A site built mostly from strands poses an awkward chemical problem. Its backbone and polar side chains give up water only at a cost, while the greasy side chains between them need cover of the right shape. Here that site belongs to a BppU N-terminal domain-containing protein from Sphingobium jiangsuense, and the binder is a nanobody. All structures and binding effects below are inferred by computation, and none is observed in an experiment.

Target sequence: MRTERMDIRVYRNADYCEDWQLNDNIGAPIDLTGCTLDLKIRANAGQGSIVAAATIDLHDPENGIFTVTIDGASLSSVAGAGEIIRLAYDLRVTYPDGIQAIPVAGHIILTPGVTY

Starting nanobody: QVQLQESGGGVVGPGGSLRLACAFSGRTAKNMVLAWFRQTPGEERDFVAAISSSGLMISYGDFVEGRFTITRDNAKNTVNLQMNFLKPEDTADYYCAAGRRIVVGGGPDYWGQGTQVTVSS

Here is the predicted structure of the unmutated complex.
Amino acid sequence: MRTERMDIRVYRNADYCEDWQLNDNIGAPIDLTGCTLDLKIRANAGQGSIVAAATIDLHDPENGIFTVTIDGASLSSVAGAGEIIRLAYDLRVTYPDGIQAIPVAGHIILTPGVTY
Amino acid sequence: QVQLQESGGGVVGPGGSLRLACAFSGRTAKNMVLAWFRQTPGEERDFVAAISSSGLMISYGDFVEGRFTITRDNAKNTVNLQMNFLKPEDTADYYCAAGRRIVVGGGPDYWGQGTQVTVSS
């Protein structure tokens, strides 16, 4: 499975909540039945403490469809509240046999909000 | 049914700018993720940008490097891609696309006809 690069904009004063679908290299939906999905956010890839983790609801595993939720509040401890901050993330899929893949990686673009 | 029609492609020199527009129609298009993809001959389509129905969730392909901006106007039924600092490697057919989800691998359910962007010296 090839790793795609995708950045996600998240506002500090709002939640990110969107359905995702994973397809294989030929464009067919991946059957995620029995898989575990993790999305973790760190200041830098491979270093430091976990800043936050997404909540993933694998509500349609046979079609590779799940909801990714990132609470803006879970990122409240990130310094630089008046600035745009780039945080590293990836999505890891663990298959029933224990094999792990990273279908997508990139940055969370943490953006200051206006309404408090 | 969702229909998508691109416009605004053309020829520009390196470092130049172009603004692509996509007119969309259909009752459900306002509720969809709208996206831009690009394709060079003999290659797979590359993700350029996506914007959620609310406009609050925006994603870009890594190669964009802050040079492109996606916007949508549901009142005018358009999605736009402002492309700045264009490079020869940005030469491609650009497609407007729509779907209900963020898709990793493959592509959205609905596609436009494409508009050619050529960046040449």
């Amino acid at each position: 499975m090839r790793t795609e690069r995708m950045d996600i904009r998240v506002y500090r004063n709002a939640d990110y909540c969107e359905d995702w679908q994973l397809n294989d290299n030929i464009g067919a939906p991946i059957d995620l039945t029995g898989c575990t999905l993790d999305l973790k956010i760190r200041a830098n890839a491979g270093q430091g403490s976990i800043v936050a983790a997404a909540t993933i609801d694998l509500h349609d595993p046979e079609n590779g469809i799940f909801t990714v939720t990132i609470d803006g509040a879970s990122l409240s401890s990130v310094a630089g509240a008046g600035e745009i901050i780039r945080l590293a993330y990836d999505l890891r899929v663990t298959y029933p046999d224990g094999i792990q893949a990273i279908p997508v990686a990139g940055h969370i673009i943490l953006t200051p909000g206006v309404t408090y | 049914q969702v229909q998508l029609q691109e416009s605004g492609g053309g020829v520009v020199g390196p470092g130049g700018s172009l603004r692509l527009a996509c007119a969309f129609s259909g009752r459900t298009a306002k509720n969809m993720v709208l996206a831009w993809f690009r394709q060079t001959p003999g290659e797979e389509r590359d993700f350029v940008a996506a914007i959620s129905s609310s406009g609050l969730m925006i994603s870009y392909g890594d190669f964009v490097e802050g040079r492109f901006t996606i916007t949508r106007d549901n009142a005018k039924n358009t999605v736009n891609l402002q492309m700045n600092f264009l490079k020869p490697e940005d030469t491609a057919d650009y497609y407007c696309a729509a779907g209900r989800r963020i898709v990793v691998g493959g592509g959205p359910d609905y596609w436009g006809q494409g508009t050619q962007v050529t960046v040449s010296s």

Numbering runs sequentially along each chain, without an antibody scheme. Initially, the binder's CDR3 loop pairs its backbone with target D19, Q21 and N23, while CDR2 rests on target M6 and Y16. Replacements are always in the binder, and each variant is compared with the reference, the best design so far.

## Variant 1: V104I

Problem: What does one extra carbon do in CDR3, with V104I?

Solution: The variant scores below the reference. Binder V104 sits against target E4, L22 and V104 and pairs its backbone with target Q21 and N23. With isoleucine, no reliable pose emerges, so the cause is unclear.

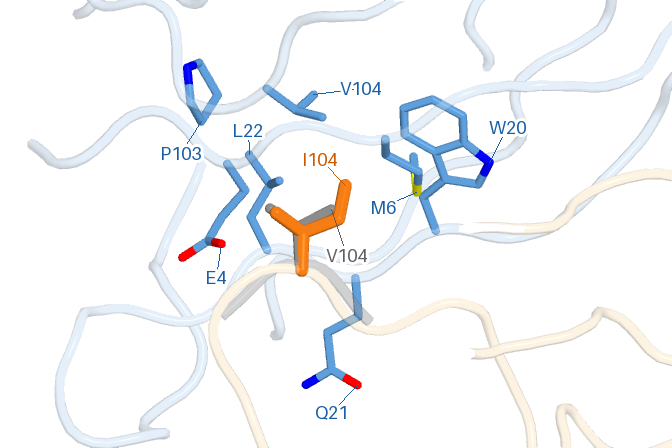
V104I near target E4, L22 and V104, with the old side chain gray, the new one orange and target residues blue. Only one of the repeated predictions is pictured each time, with dashes for its possible hydrogen bonds; the text follows the consensus of the predictions, so the two can differ.

## Variant 2: I58T

Problem: How does CDR2 respond to the smaller, more polar I58T?

Solution: It scores lower. Binder I58 only grazes target D7, I8 and R9, yet the threonine variant cannot be placed confidently. Such light contacts do not explain the drop.

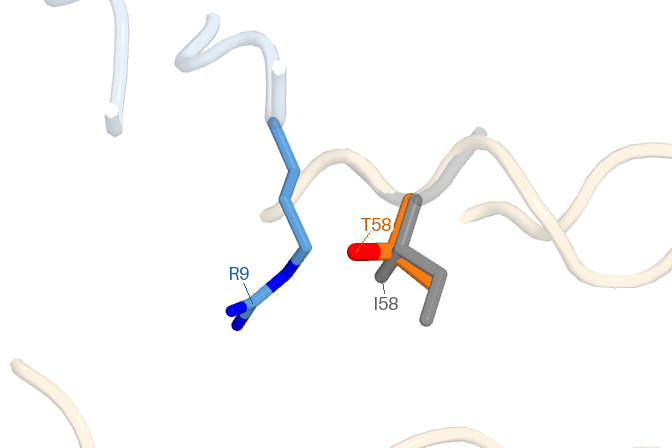
I58T near target R9, with the variant laid onto the earlier pose.

## Variant 3: V33T

Problem: What follows when V33T trades a methyl for a hydroxyl in CDR1?

Solution: The result falls below the reference, and the pose becomes uncertain. Binder V33 has no lasting contact with the target, so the effect may be indirect.

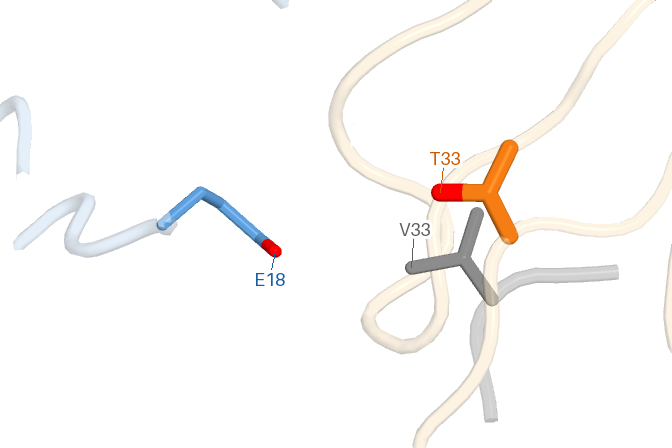
V33T near target E18.

## Variant 4: V103Q and G107N

Problem: What do two amides, V103Q and G107N, bring to CDR3?

Solution: The pair scores above the reference and replaces it. Binder V103 only brushes target Q21 and N23, whereas glutamine hydrogen-bonds to both, amide to amide. Binder G107 skims target N23, and asparagine finds no steady partner. Elsewhere, binder Y60 gains a backbone bond with target D7, and binder G105 loses one to target N23. Neither replacement can take the credit alone.

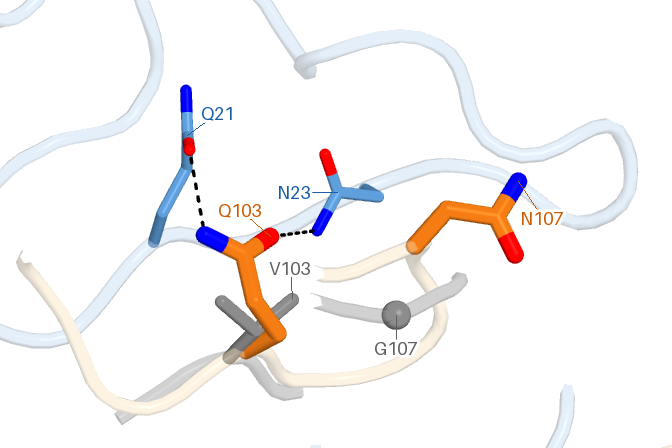
V103Q and G107N with target Q21 and N23.

## Variant 5: M57V

Problem: What happens when M57V puts a short, branched side chain in CDR2?

Solution: This variant scores below the reference. Flexible binder M57 lies across target D15, Y16 and C17, while the valine version yields no trustworthy pose.

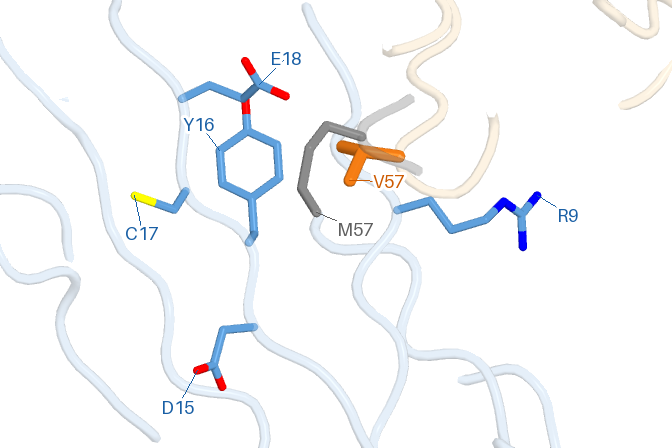
M57V near target D15, Y16 and C17.

## Variant 6: Q103S

Problem: How does shortening a polar CDR3 residue with Q103S play out?

Solution: It scores about level, and the reference stays. Serine keeps the hydrogen bond to target N23 but gives up glutamine's bond and packing with target Q21. Binder R101 now leans on target Q21, perhaps compensating.

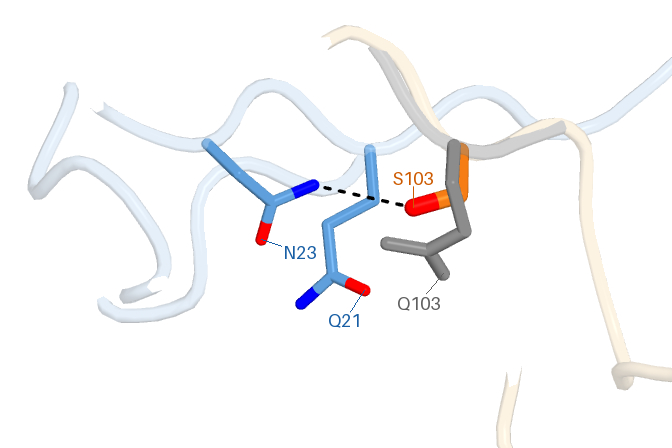
Q103S with target Q21 and N23.

## Variant 7: M57V and I58D

Problem: What if M57V comes with a neighboring acid, I58D?

Solution: The combination scores far below the reference. Binder M57 covers target D15 to C17, and binder I58 pairs its backbone with target R9, but the variant has no dependable pose. Since M57V alone falls less, aspartate probably adds a cost.

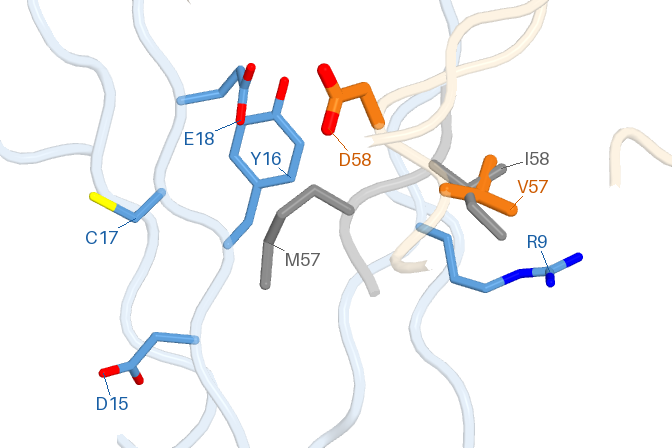
M57V and I58D near target R9, D15, Y16 and C17, with the variant laid onto the earlier pose.

## Variant 8: V33T and I102F

Problem: How does V33T fare alongside an aromatic ring in CDR3, I102F?

Solution: Together they score lower. Binder I102 nestles against target M6, E18 and W20, with backbone bonds to target D19 and Q21. Phenylalanine keeps only the M6 contact and Q21 bond, and the pose shifts. Binder T33 loses valine's faint touch on target E18. The ring may be too bulky, but V33T also lowers the starting design on its own.

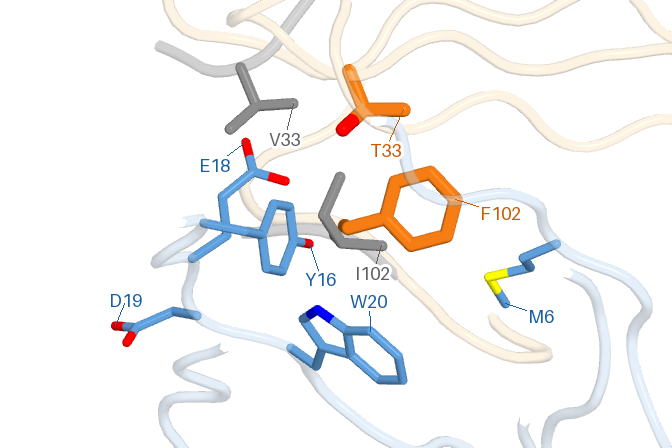
I102F and V33T with target M6, E18, D19 and W20.

## Variant 9: S59D and V104I

Problem: What comes of pairing S59D in CDR2 with V104I?

Solution: The pair lands below the reference. Binder S59 rests on target M6, whereas aspartate hardly reaches target M6 or D7, and might be repelled by the latter. Binder I104 keeps valine's backbone bonds and adds contacts with target M6 and W20, yet neither variant containing it improves.

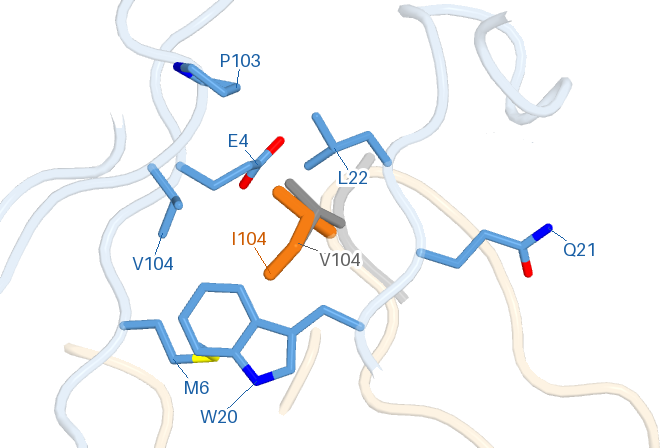
V104I with target E4, M6, W20 and L22.

## Variant 10: S59Y

Problem: What does a large ring do at the same CDR2 position, with S59Y?

Solution: It scores roughly even, leaving the reference in place. Tyrosine extends serine's contact with target M6 to target I8 and Y16, and hydrogen-bonds to Y16. Binder M57 loses target D15 and binder I102 loses target E18, which may cancel the gain.

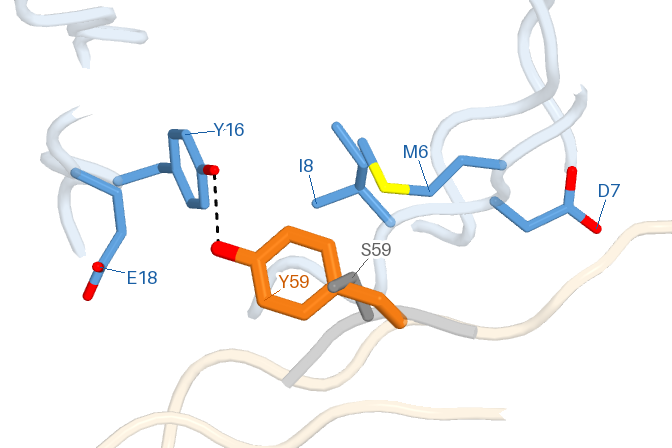
S59Y with target M6, I8 and Y16.

## Variant 11: Q103L

Problem: What happens when Q103L swaps an amide for a hydrocarbon?

Solution: The variant scores about the same and is not kept. Leucine cannot make glutamine's bonds to target Q21 and N23, and only skims them. The pose shifts, bringing binder S52 to target E18 and binder L56 to target R9. Glutamine's bonds appear dispensable.

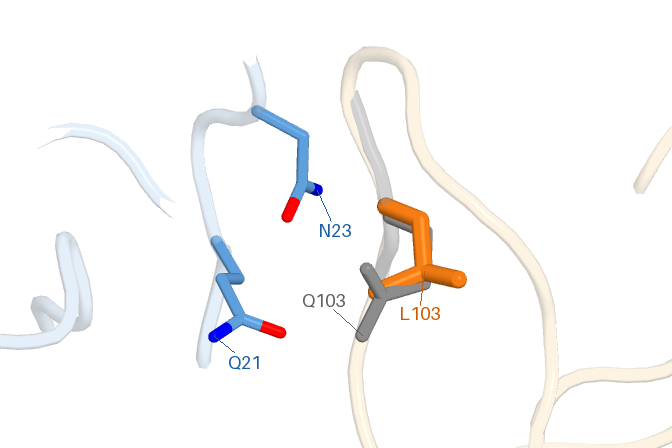
Q103L with target Q21 and N23.

## Variant 12: R101Y

Problem: How does CDR3 take the exchange of a charge for a ring in R101Y?

Solution: It scores far above the reference and becomes the new one. Arginine lies against target D19 and I65, and tyrosine covers these plus target Q21. A flat, neutral ring plausibly suits this partly greasy patch better.

The pose also shifts. Binder S52 and S54 hydrogen-bond to target E18, binder L56 pairs with the backbone of target R9, and binder M57 leaves target D15 and Y16. Variants 8 and 11 shift similarly without improving, so movement alone seems insufficient.

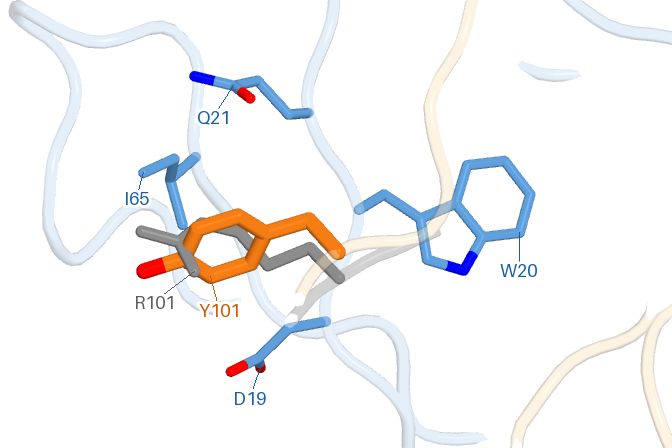
R101Y with target D19, Q21 and I65.

## Variant 13: I102V and G106H

Problem: What if CDR3 shrinks at I102V and grows at G106H?

Solution: This pair scores higher and is carried forward. Valine gives up isoleucine's contact with target E18 but keeps target M6, W20 and both backbone bonds. Where glycine only grazes target N23 and G27, histidine packs against target E4 and hydrogen-bonds to it, a sensible match for an acid. Binder N107 now bonds to the backbone of target G27. The two replacements' shares cannot be separated.

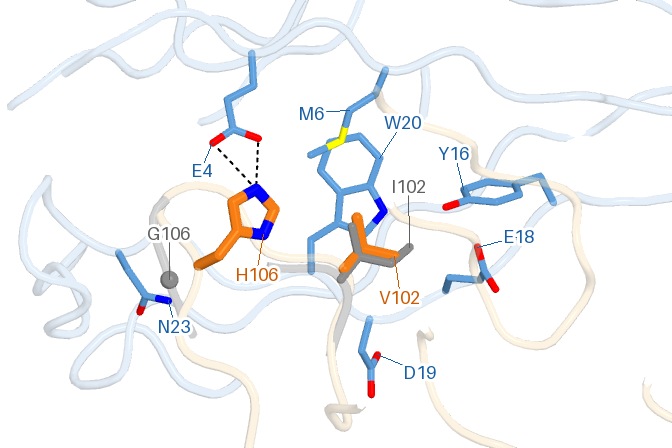
I102V and G106H with target E4, M6, W20 and N23.

## Variant 14: I58T

Problem: How does I58T behave in the shifted pose?

Solution: It scores below the reference. Isoleucine and threonine both pair their backbone with target D7, so contacts offer no explanation. The greasier side chain may support the binder's own structure.

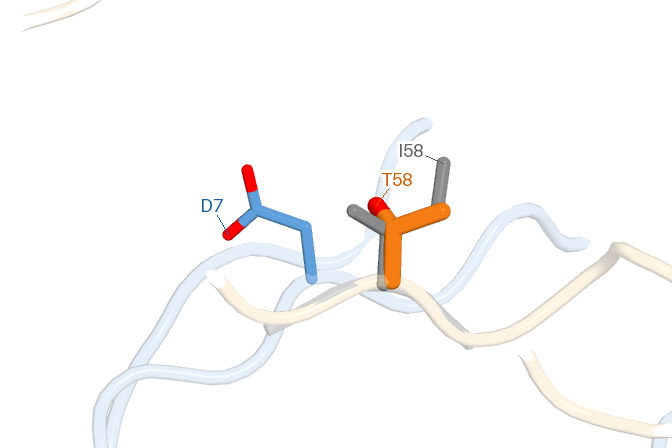
I58T with target D7.

## Variant 15: M57V

Problem: And what does M57V do in this setting?

Solution: The variant scores far lower. Methionine now sits on target M6, and valine touches target I8 and Y16 as well. However, binder S54 loses its bond to target E18, and binder S59 its bond to the backbone of target R5. Branching beside the backbone may disturb how CDR2 sits.

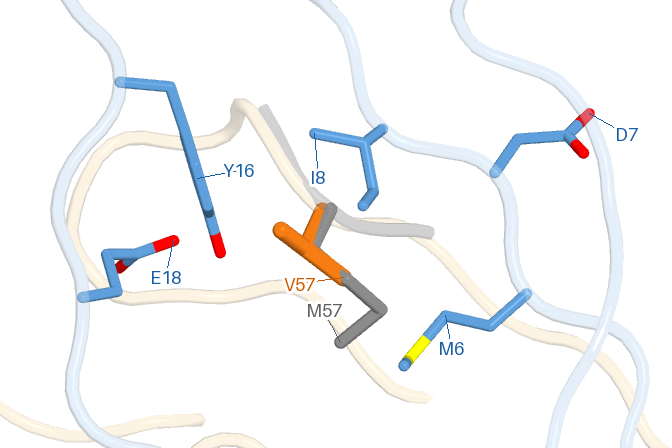
M57V with target M6, I8 and Y16.

## Variant 16: M57V and I58T

Problem: What happens when M57V and I58T are combined?

Solution: The result is far below the reference. Binder V57 again spreads from target M6 to I8 and Y16, and binder T58 keeps the backbone bond with target D7. Neither replacement rescues the other.

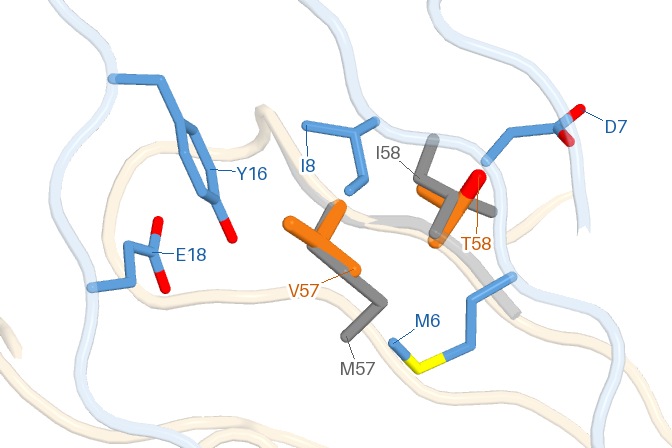
M57V and I58T with target M6, D7, I8 and Y16.

## Variant 17: S53Y and Y101N

Problem: What if CDR2 gains a ring through S53Y while CDR3 loses one through Y101N?

Solution: The exchange scores far lower. Binder Y53 presses on target E18, which serine only brushes. Binder N101 keeps target D19 and Q21 and reaches target W20, but loses target I65. Uncovering that greasy residue may be costly, though S53Y could also contribute.

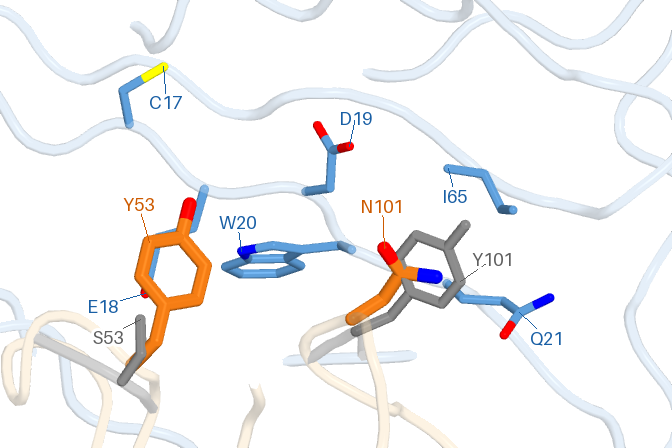
Y101N and S53Y with target E18, D19, Q21 and I65.

## Variant 18: S52N and G105E

Problem: How do S52N in CDR2 and G105E in CDR3 fare together?

Solution: They score far below the reference. Asparagine preserves serine's hydrogen bond to target E18. Glutamate loses glycine's backbone bonds to target E4 and N23, and hardly meets E4. Crowding or repulsion between acids is plausible, but neither replacement is tested alone.

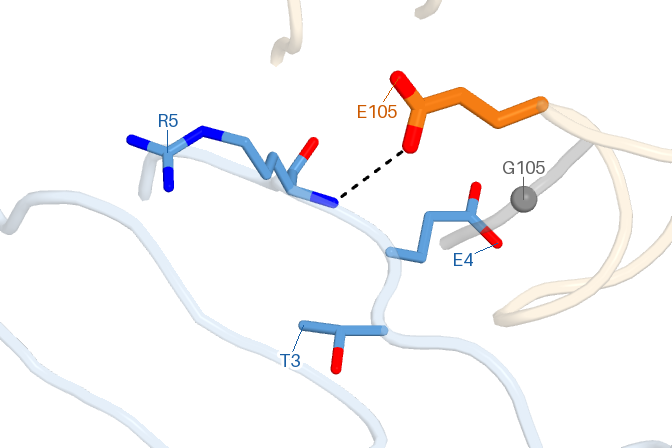
G105E near target T3, E4 and R5, with the old binder laid onto the new pose.

## What this target wants

The best design is variant 13, carrying R101Y, I102V, V103Q, G106H and G107N. It scores far above the start, with a confidently predicted interface.

Final nanobody: QVQLQESGGGVVGPGGSLRLACAFSGRTAKNMVLAWFRQTPGEERDFVAAISSSGLMISYGDFVEGRFTITRDNAKNTVNLQMNFLKPEDTADYYCAAGRYVQVGHNPDYWGQGTQVTVSS

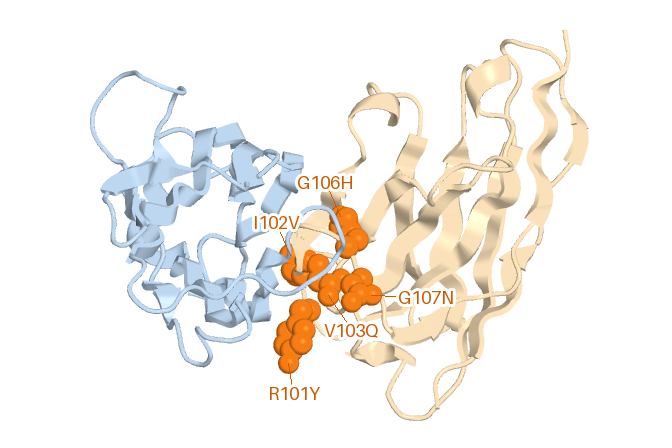
The whole final complex, with the target pale blue, the binder pale orange and side chains that differ from the start as orange spheres.

The predictions favor backbone pairing along two stretches of the target. Binder V102 and V104 pair with target D19, Q21 and N23, while binder L56 and I58 pair with target R9 and D7.

In CDR3, the clearest preference is for tyrosine at 101, over target D19, Q21 and I65. The favored design has compact hydrophobic side chains at 102 and 104, glycine at 105 and histidine at 106 facing target E4. Position 103 tolerates glutamine, serine or leucine. In CDR2, the predictions favor keeping M57 and I58, with serines at 52 and 54 bonding to target E18.

They disfavor valine at binder position 57, polar residues at 58, threonine at 33 and isoleucine at 104. Phenylalanine at 102 and acids at 59 or 105 are also suspect, though each appears only in a pair. Extra contacts alone do not reliably improve predicted binding, especially when existing hydrogen bonds are lost.